The starting design was a 116-residue nanobody set against an SDR family NAD(P)-dependent oxidoreductase from Alphaproteobacteria, possibly just one domain of that protein.

Target sequence: MSLFDLTGKVALLTGASKGMGLAMATALADHGATVVISARKQEALDTAAAGINARGKGTAYAVSCNVGDKDQLQALVDKTHALAGPIDIVIGNAGGQSLLRENLKNRR

Starting nanobody: QVQLVESGGGLVQPRGSLRLSCAASGFTSSIQAMSWYRQAPGKEREMVSTINIQTGRTNYSDSVKGRFTISRDNAKNTVYLHMNSLKPEDTAVYYCNAVLRYDDPWGQGTQVTVSS

Computed backbone of the complex, before any changes:
């Protein structure tokens, strides 16, 4: 098995509806990961998740979040756990990355 | 809109068992996952168990693994929490929650009290 096989891994990515965040989420899912992608607008996220899922290599869920809001960050982590399970990988592409990482220490 | 109603709480002795139910109504086809949380007096609300409705994947907090089981009756749109080997530290209000795209519904909670 290659070190790049992410089957069974769960990744949470913020700022991931387009651009580099979406490219990273797509790459992780292409290696078998389940990815939860987040950004402020749900409809853009839904389109991005559908694109990842259509590739047939991993699974994507879309959960909107304003990462500057502690309550929304808490809800994002909770929803990720409910949809996909314990988080293995975190990639922050937006502000609030310190709060997200601290929240994850308390939720693993 | 989705509404959640919990039931099955009560007073139980240590090592006893309870089954909690969470009945979902409304636009239930949109539900992606359902979860049980609990909050004891003076503590933060914590996750107890989750089930992904589409895949059937379940997860448990470490404090309840091996003692609690989450399950779903698809025909009734109801999720159960089977609680076995109950301990005083399981005393809390138990809340049901559902994950949807545009809503974050919670039930009103059901009290579970474990005491001798």
């Amino acid at each position: 098995m290659s070190l790049f096989d992410l089957t069974g891994k769960v990744a949470l990515l913020t700022g991931a509806s387009k651009g580099m965040g979406l490219a990273m989420a797509t790459a992780l899912a292409d290696h078998g990961a389940t990815v939860v992608i987040s950004a402020r607008k749900q409809e853009a996220l839904d389109t991005a998740a559908a694109g990842i899922n259509a590739r047939g290599k991993g699974t994507a869920y879309a959960v909107s979040c304003n990462v500057g809001d502690k309550d929304q960050l808490q809800a994002l982590v909770d929803k990720t756990h409910a949809l996909a399970g314990p988080i293995d990988i975190v990639i922050g592409n937006a502000g609030g990355q310190s709060l997200l990482r601290e929240n994850l220490k308390n939720r693993r | 809109q989705v509404q959640l109603v919990e039931s099955g709480g009560g007073l139980v002795q240590p090592r006893g068992s309870l089954r909690l139910s969470c009945a979902a109504s409304g636009f239930t086809s949109s539900i992606q996952a359902m979860s049980w949380y609990r909050q004891a007096p003076g503590k933060e609300r914590e996750m107890v168990s989750t089930i992904n409705i589409q895949t059937g994947r379940t997860n448990y907090s470490d404090s309840v693994k091996g003692r609690f089981t989450i399950s779903r009756d698809n025909a009734k749109n109801t999720v159960y929490l089977h609680m076995n080997s109950l301990k005083p530290e399981d005393t809390a209000v138990y809340y049901c929650n559902a994950v949807l795209r545009y809503d974050d519904p919670w039930g009103q909670g059901t009290q579970v009290t474990v005491s001798s």

Every structure here was modeled and every binding effect predicted, not measured. Residues are numbered sequentially along each chain, without an antibody numbering scheme.

The nanobody sat on the target helix spanning D78 to A84. Its Q32, A33, Y37, T50, N59 and V99 lay against that helix, while its N52 and R57 hydrogen-bonded to the backbone near the helix's end. To one side, R101 and Y102 of CDR3 reached the target's D46 and Q42. Each variant was built on, and compared with, the best design so far, called the reference.

The first variant, T50S, removed a methyl group from a CDR2 threonine that rested on the target's A82. The predicted effect on affinity was beneficial, and this became the reference. Serine kept the A82 contact, while in the framework Y37 gained a hydrogen bond to target D78 and M47 settled against the same residue. The smaller side chain probably let the helix seat more closely.

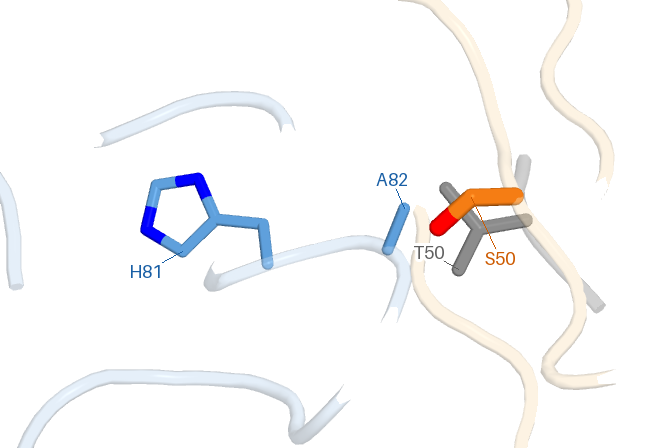
T50S beside target H81 and A82, with the old side chain in gray, the new one in orange and target residues in blue. In every panel, a dashed line is a polar contact in that particular model; the description keeps to bonds found in a majority of the models.

D104A replaced a CDR3 aspartate that formed a salt bridge with the target's K79. It greatly destabilized the modeled complex, so D104 stayed. Alanine hardly reached K79, and binder M47 lost its contact with target D78. A new hydrogen bond from binder N59 to the target's H81 backbone apparently could not make up for the missing charge pair.

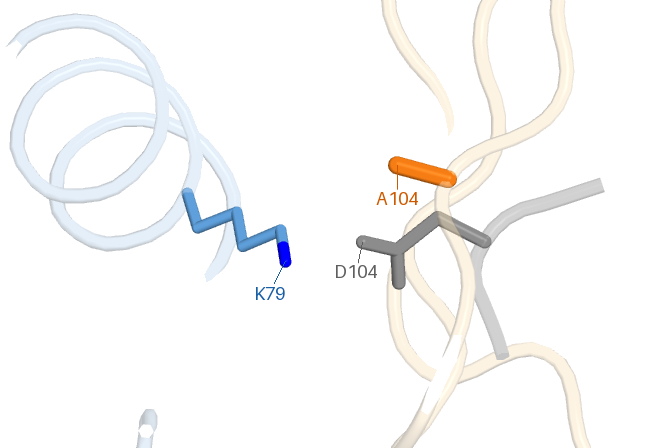
D104A and the target's K79.

S50T+N59F restored threonine over target A82 and put phenylalanine in place of a CDR2 asparagine that only grazed target H81 and P86. Predicted affinity turned out higher, and both substitutions were carried forward. T50 touched H81 and A82, while F59 lay across H81, G85 and P86, where the target helix gives way to a loop. This variant differed from the starting design only by N59F, which pointed to the ring as the source of the gain. A flat aromatic face plausibly suits a surface made of histidine, proline and exposed glycine backbone.

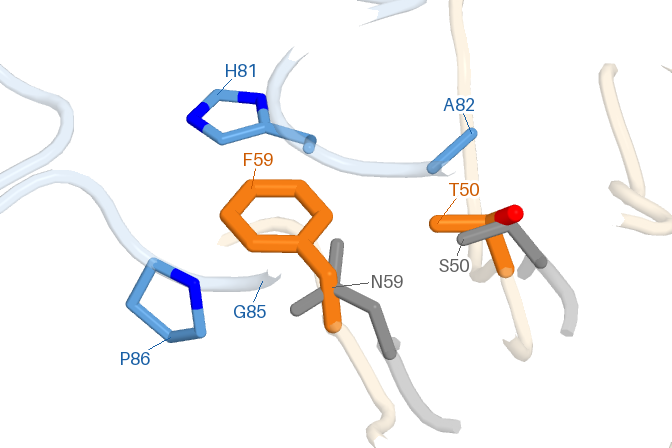
S50T+N59F with target H81, A82, G85 and P86.

F59A cut that ring back to a methyl group over the same patch. The computed effect was strongly unfavorable for binding, and F59 was kept. Alanine made only glancing contact with target H81. Binder M47 picked up packing on H81, as did V99 and D104 on target K79, but these contacts seemed a poor replacement for the surface the ring had covered.

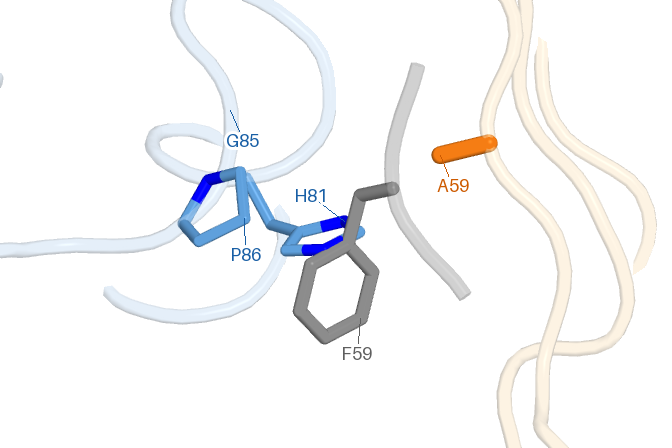
F59A with target H81, G85 and P86.

Y102F took the hydroxyl off a CDR3 tyrosine that leaned on target Q42 and hydrogen-bonded to D46. Predicted affinity was roughly maintained, and the reference stood. Phenylalanine made no lasting contact with the target, suggesting that the tyrosine's interactions had been worth little.

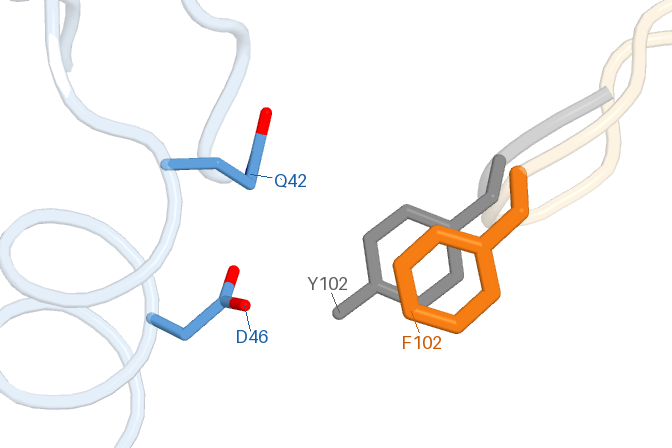
Y102F with target Q42 and D46.

I51V shortened a CDR2 residue that only brushed target A82. The edited nanobody was expected to bind about as strongly, and the substitution was not adopted. Valine stayed just as marginal to the interface, so there was probably little to gain or lose.

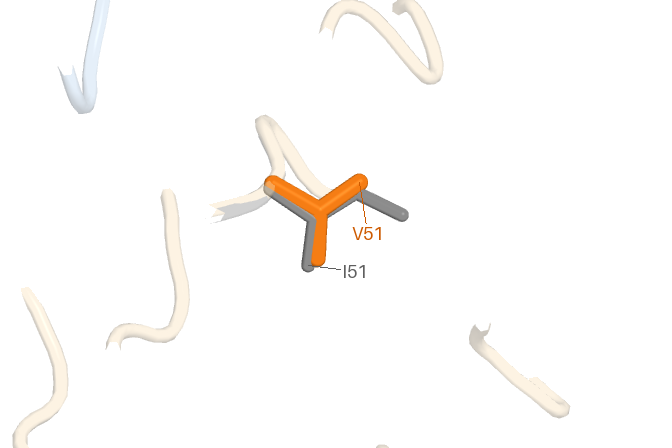
I51V, with no target residue near enough to be drawn.

T50S came up again, now alongside F59, with the threonine touching target H81 and A82. Its modeled effect on affinity was beneficial, making this the new reference. Serine held on to A82 and hydrogen-bonded to the H81 backbone, and binder R57 gained packing on target G85. Removing the methyl had now helped in two settings, which suggested that space against the helix was tight.

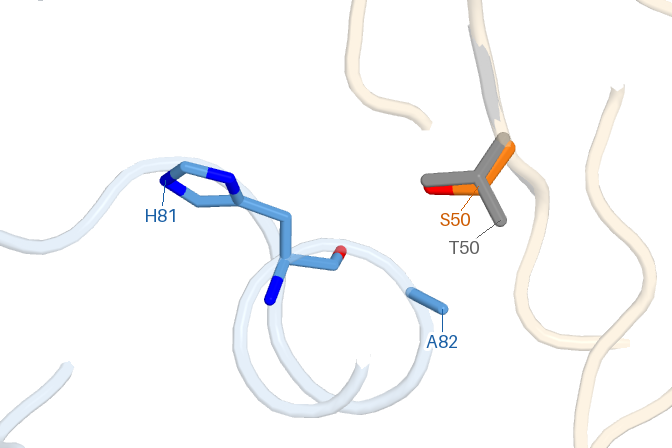
T50S with target H81 and A82.

N52Y+F59Y introduced two tyrosines into CDR2. N52 had hydrogen-bonded to target Y61 and the L83 backbone, while F59 had covered H81, G85 and P86. The pair sharply destabilized the predicted complex and was dropped. Y52 still bonded to Y61 but traded the L83 backbone bond for packing, and Y59 bonded to H81 but left G85. Elsewhere, binder R57 gained backbone bonds to target A82 and L83, and binder E44 formed a salt bridge with target K70. The added bulk may have shifted the fit, though neither substitution could be blamed alone.

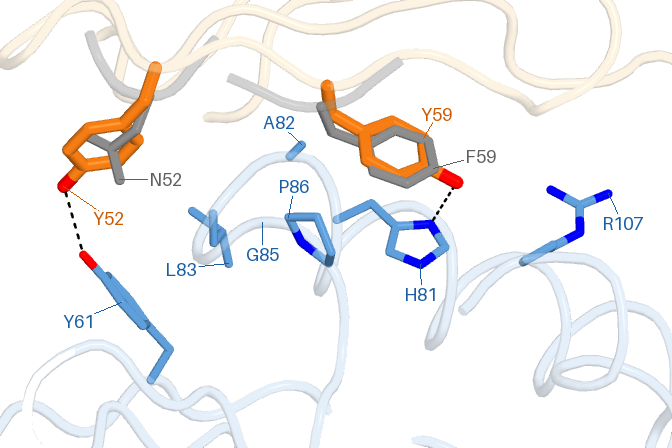
N52Y+F59Y among target residues including Y61, H81, L83, G85 and P86.

F59S put a small polar side chain where the ring met target H81, G85 and P86. Computed affinity came out far lower, leaving the reference in place. Serine merely skimmed those residues, and binder R57 lost its packing on G85. As with alanine, the likely cost was leaving the patch uncovered.

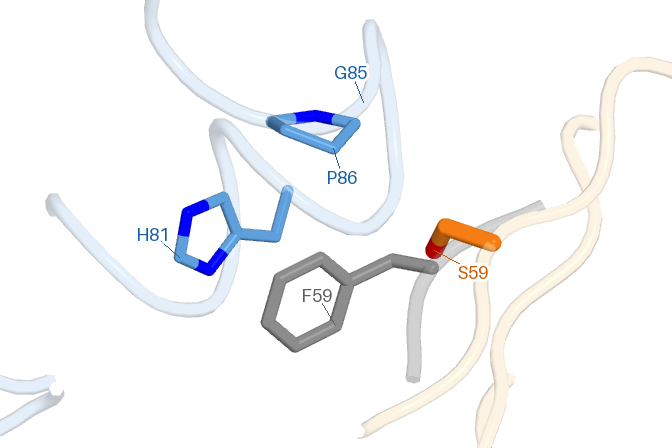
F59S with target H81, G85 and P86.

R57Y exchanged a CDR2 arginine that hydrogen-bonded to the target's A84 backbone and rested on G85. The prediction was unfavorable for binding, so R57 remained. Tyrosine kept only a faint contact with A84. The end of a helix exposes backbone carbonyls, which a long, flexible, positively charged donor probably serves better than a rigid ring.

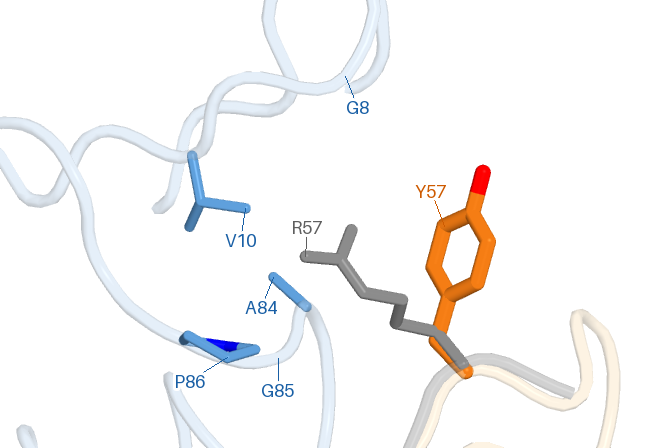
R57Y with target G8, V10, A84, G85 and P86.

R101K swapped one positive residue for another at the CDR3 salt bridge to target D46. Relative to the reference, expected affinity held about level, and arginine was retained. Lysine scarcely touched D46, so this particular bridge appeared to contribute little, although the preserved charge may still have offered some attraction.

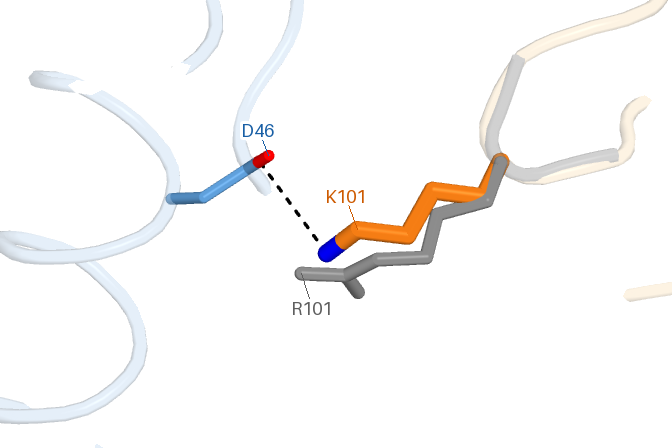
R101K and the target's D46.

F59T placed a short, branched side chain at the position covering target H81, G85 and P86. This nanobody was predicted to bind much less strongly and was set aside. Threonine hydrogen-bonded to the H81 backbone, but the ring's packing was gone, as was the contact between binder R57 and target G85. A polar bond seemed no substitute for broad coverage here.

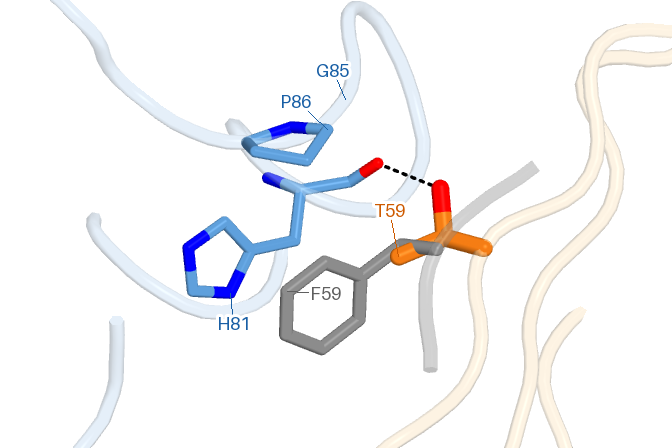
F59T with target H81, G85 and P86.

S50Q lengthened the residue that sat on target A82 and bonded to the H81 backbone. The predicted effect on affinity was severely detrimental, and serine stayed. The variant could not be placed reliably on the target, so its contacts were unknown. Crowding would fit the earlier preference for serine over threonine.

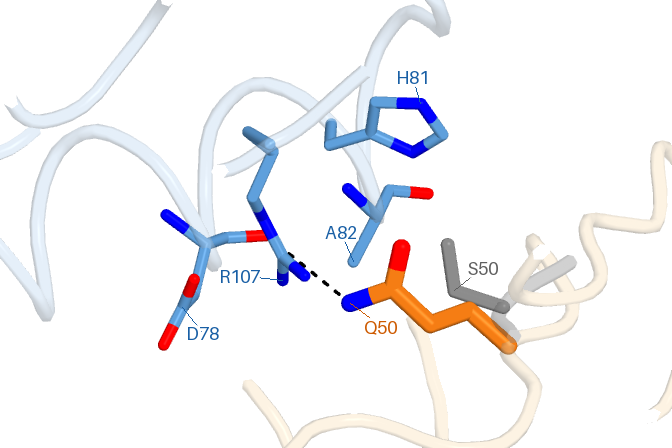
S50Q with target D78, H81, A82 and R107.

A33M+N52Y enlarged both the CDR1 alanine lying on target A82 and the asparagine bonded to target Y61 and L83. Together they were computed to destabilize the complex heavily, and neither was kept. No trustworthy binding arrangement emerged. Both variants containing N52Y had fared badly, perhaps through crowding, but each carried a second substitution that could have been responsible.

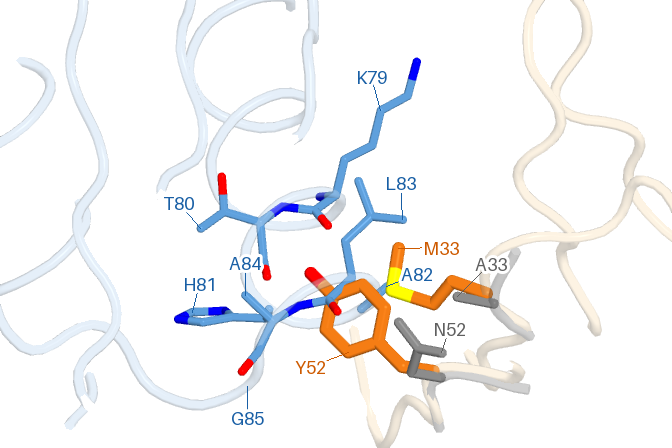
A33M+N52Y laid onto the earlier design's pose, with target residues K79 through G85.

S50A removed the hydroxyl that bonded to the target's H81 backbone, next to the A82 contact. Predicted affinity turned out essentially unchanged, and the reference kept serine. Alanine still rested on A82 without the hydrogen bond, implying that small size mattered more than polarity at this position.

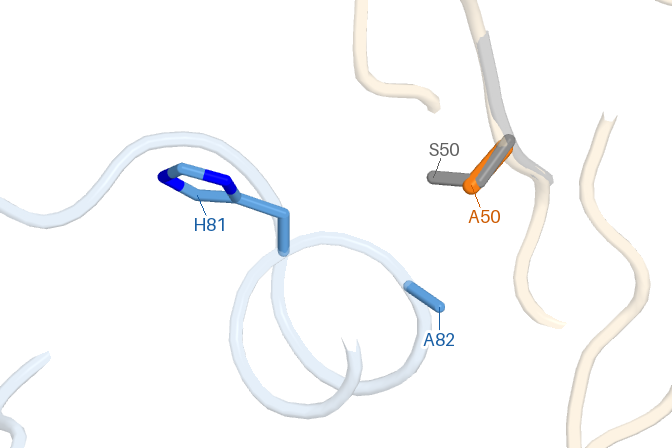
S50A with target H81 and A82.

A33F+F59H put a large ring in place of the alanine on target A82, and a smaller, more polar ring in place of the phenylalanine on H81, G85 and P86. The modeled effect was highly unfavorable for binding, and the pair was discarded. Its position on the target was too uncertain to read contacts from. Crowding at 33, poorer packing at 59, or both could have been the cause.

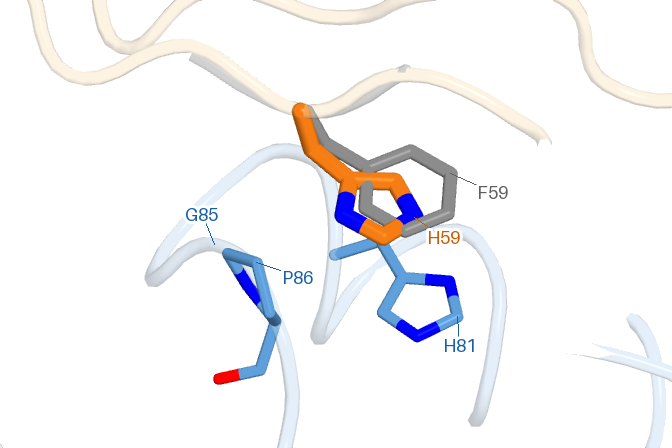
F59H from this variant, laid onto the earlier design's pose, with target H81, G85 and P86.

The best design overall was T50S+N59F. It was predicted to bind far better than the starting nanobody, with a confidently modeled interface.

Final nanobody: QVQLVESGGGLVQPRGSLRLSCAASGFTSSIQAMSWYRQAPGKEREMVSSINIQTGRTFYSDSVKGRFTISRDNAKNTVYLHMNSLKPEDTAVYYCNAVLRYDDPWGQGTQVTVSS

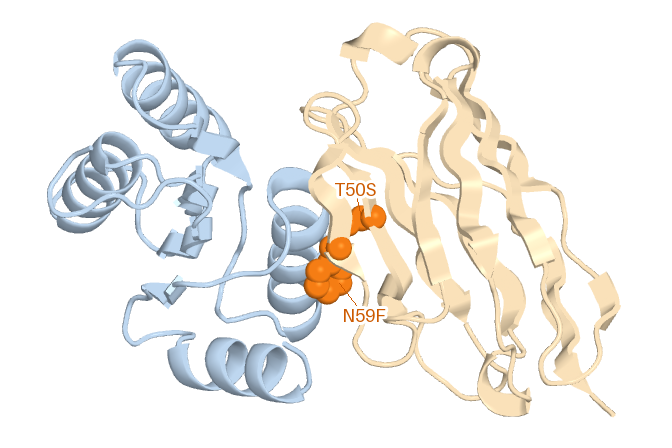
The whole final complex, with the target in pale blue, the binder in pale orange and the T50S and N59F side chains as orange spheres.

For this target, the predictions favor a binder that fits closely along the D78 to A84 helix and covers the loop just beyond it. On the nanobody, that means phenylalanine at 59 to span target H81, G85 and P86, and serine or alanine at 50 over target A82. They also favor aspartate at 104 to pair with target K79, and arginine at 57 to meet the backbone at the helix's end. Binder positions 51, 101 and 102 tolerated conservative changes without benefit.

The predictions argue against small side chains at 59, larger ones at 50, and removing the charge at 104. Keeping the binder's compact A33 and N52 is the cautious choice, although bulkier residues there were only tried in pairs of substitutions. Throughout, extra hydrogen bonds did not rescue predicted binding when packing at 59 or the salt bridge from 104 was lost.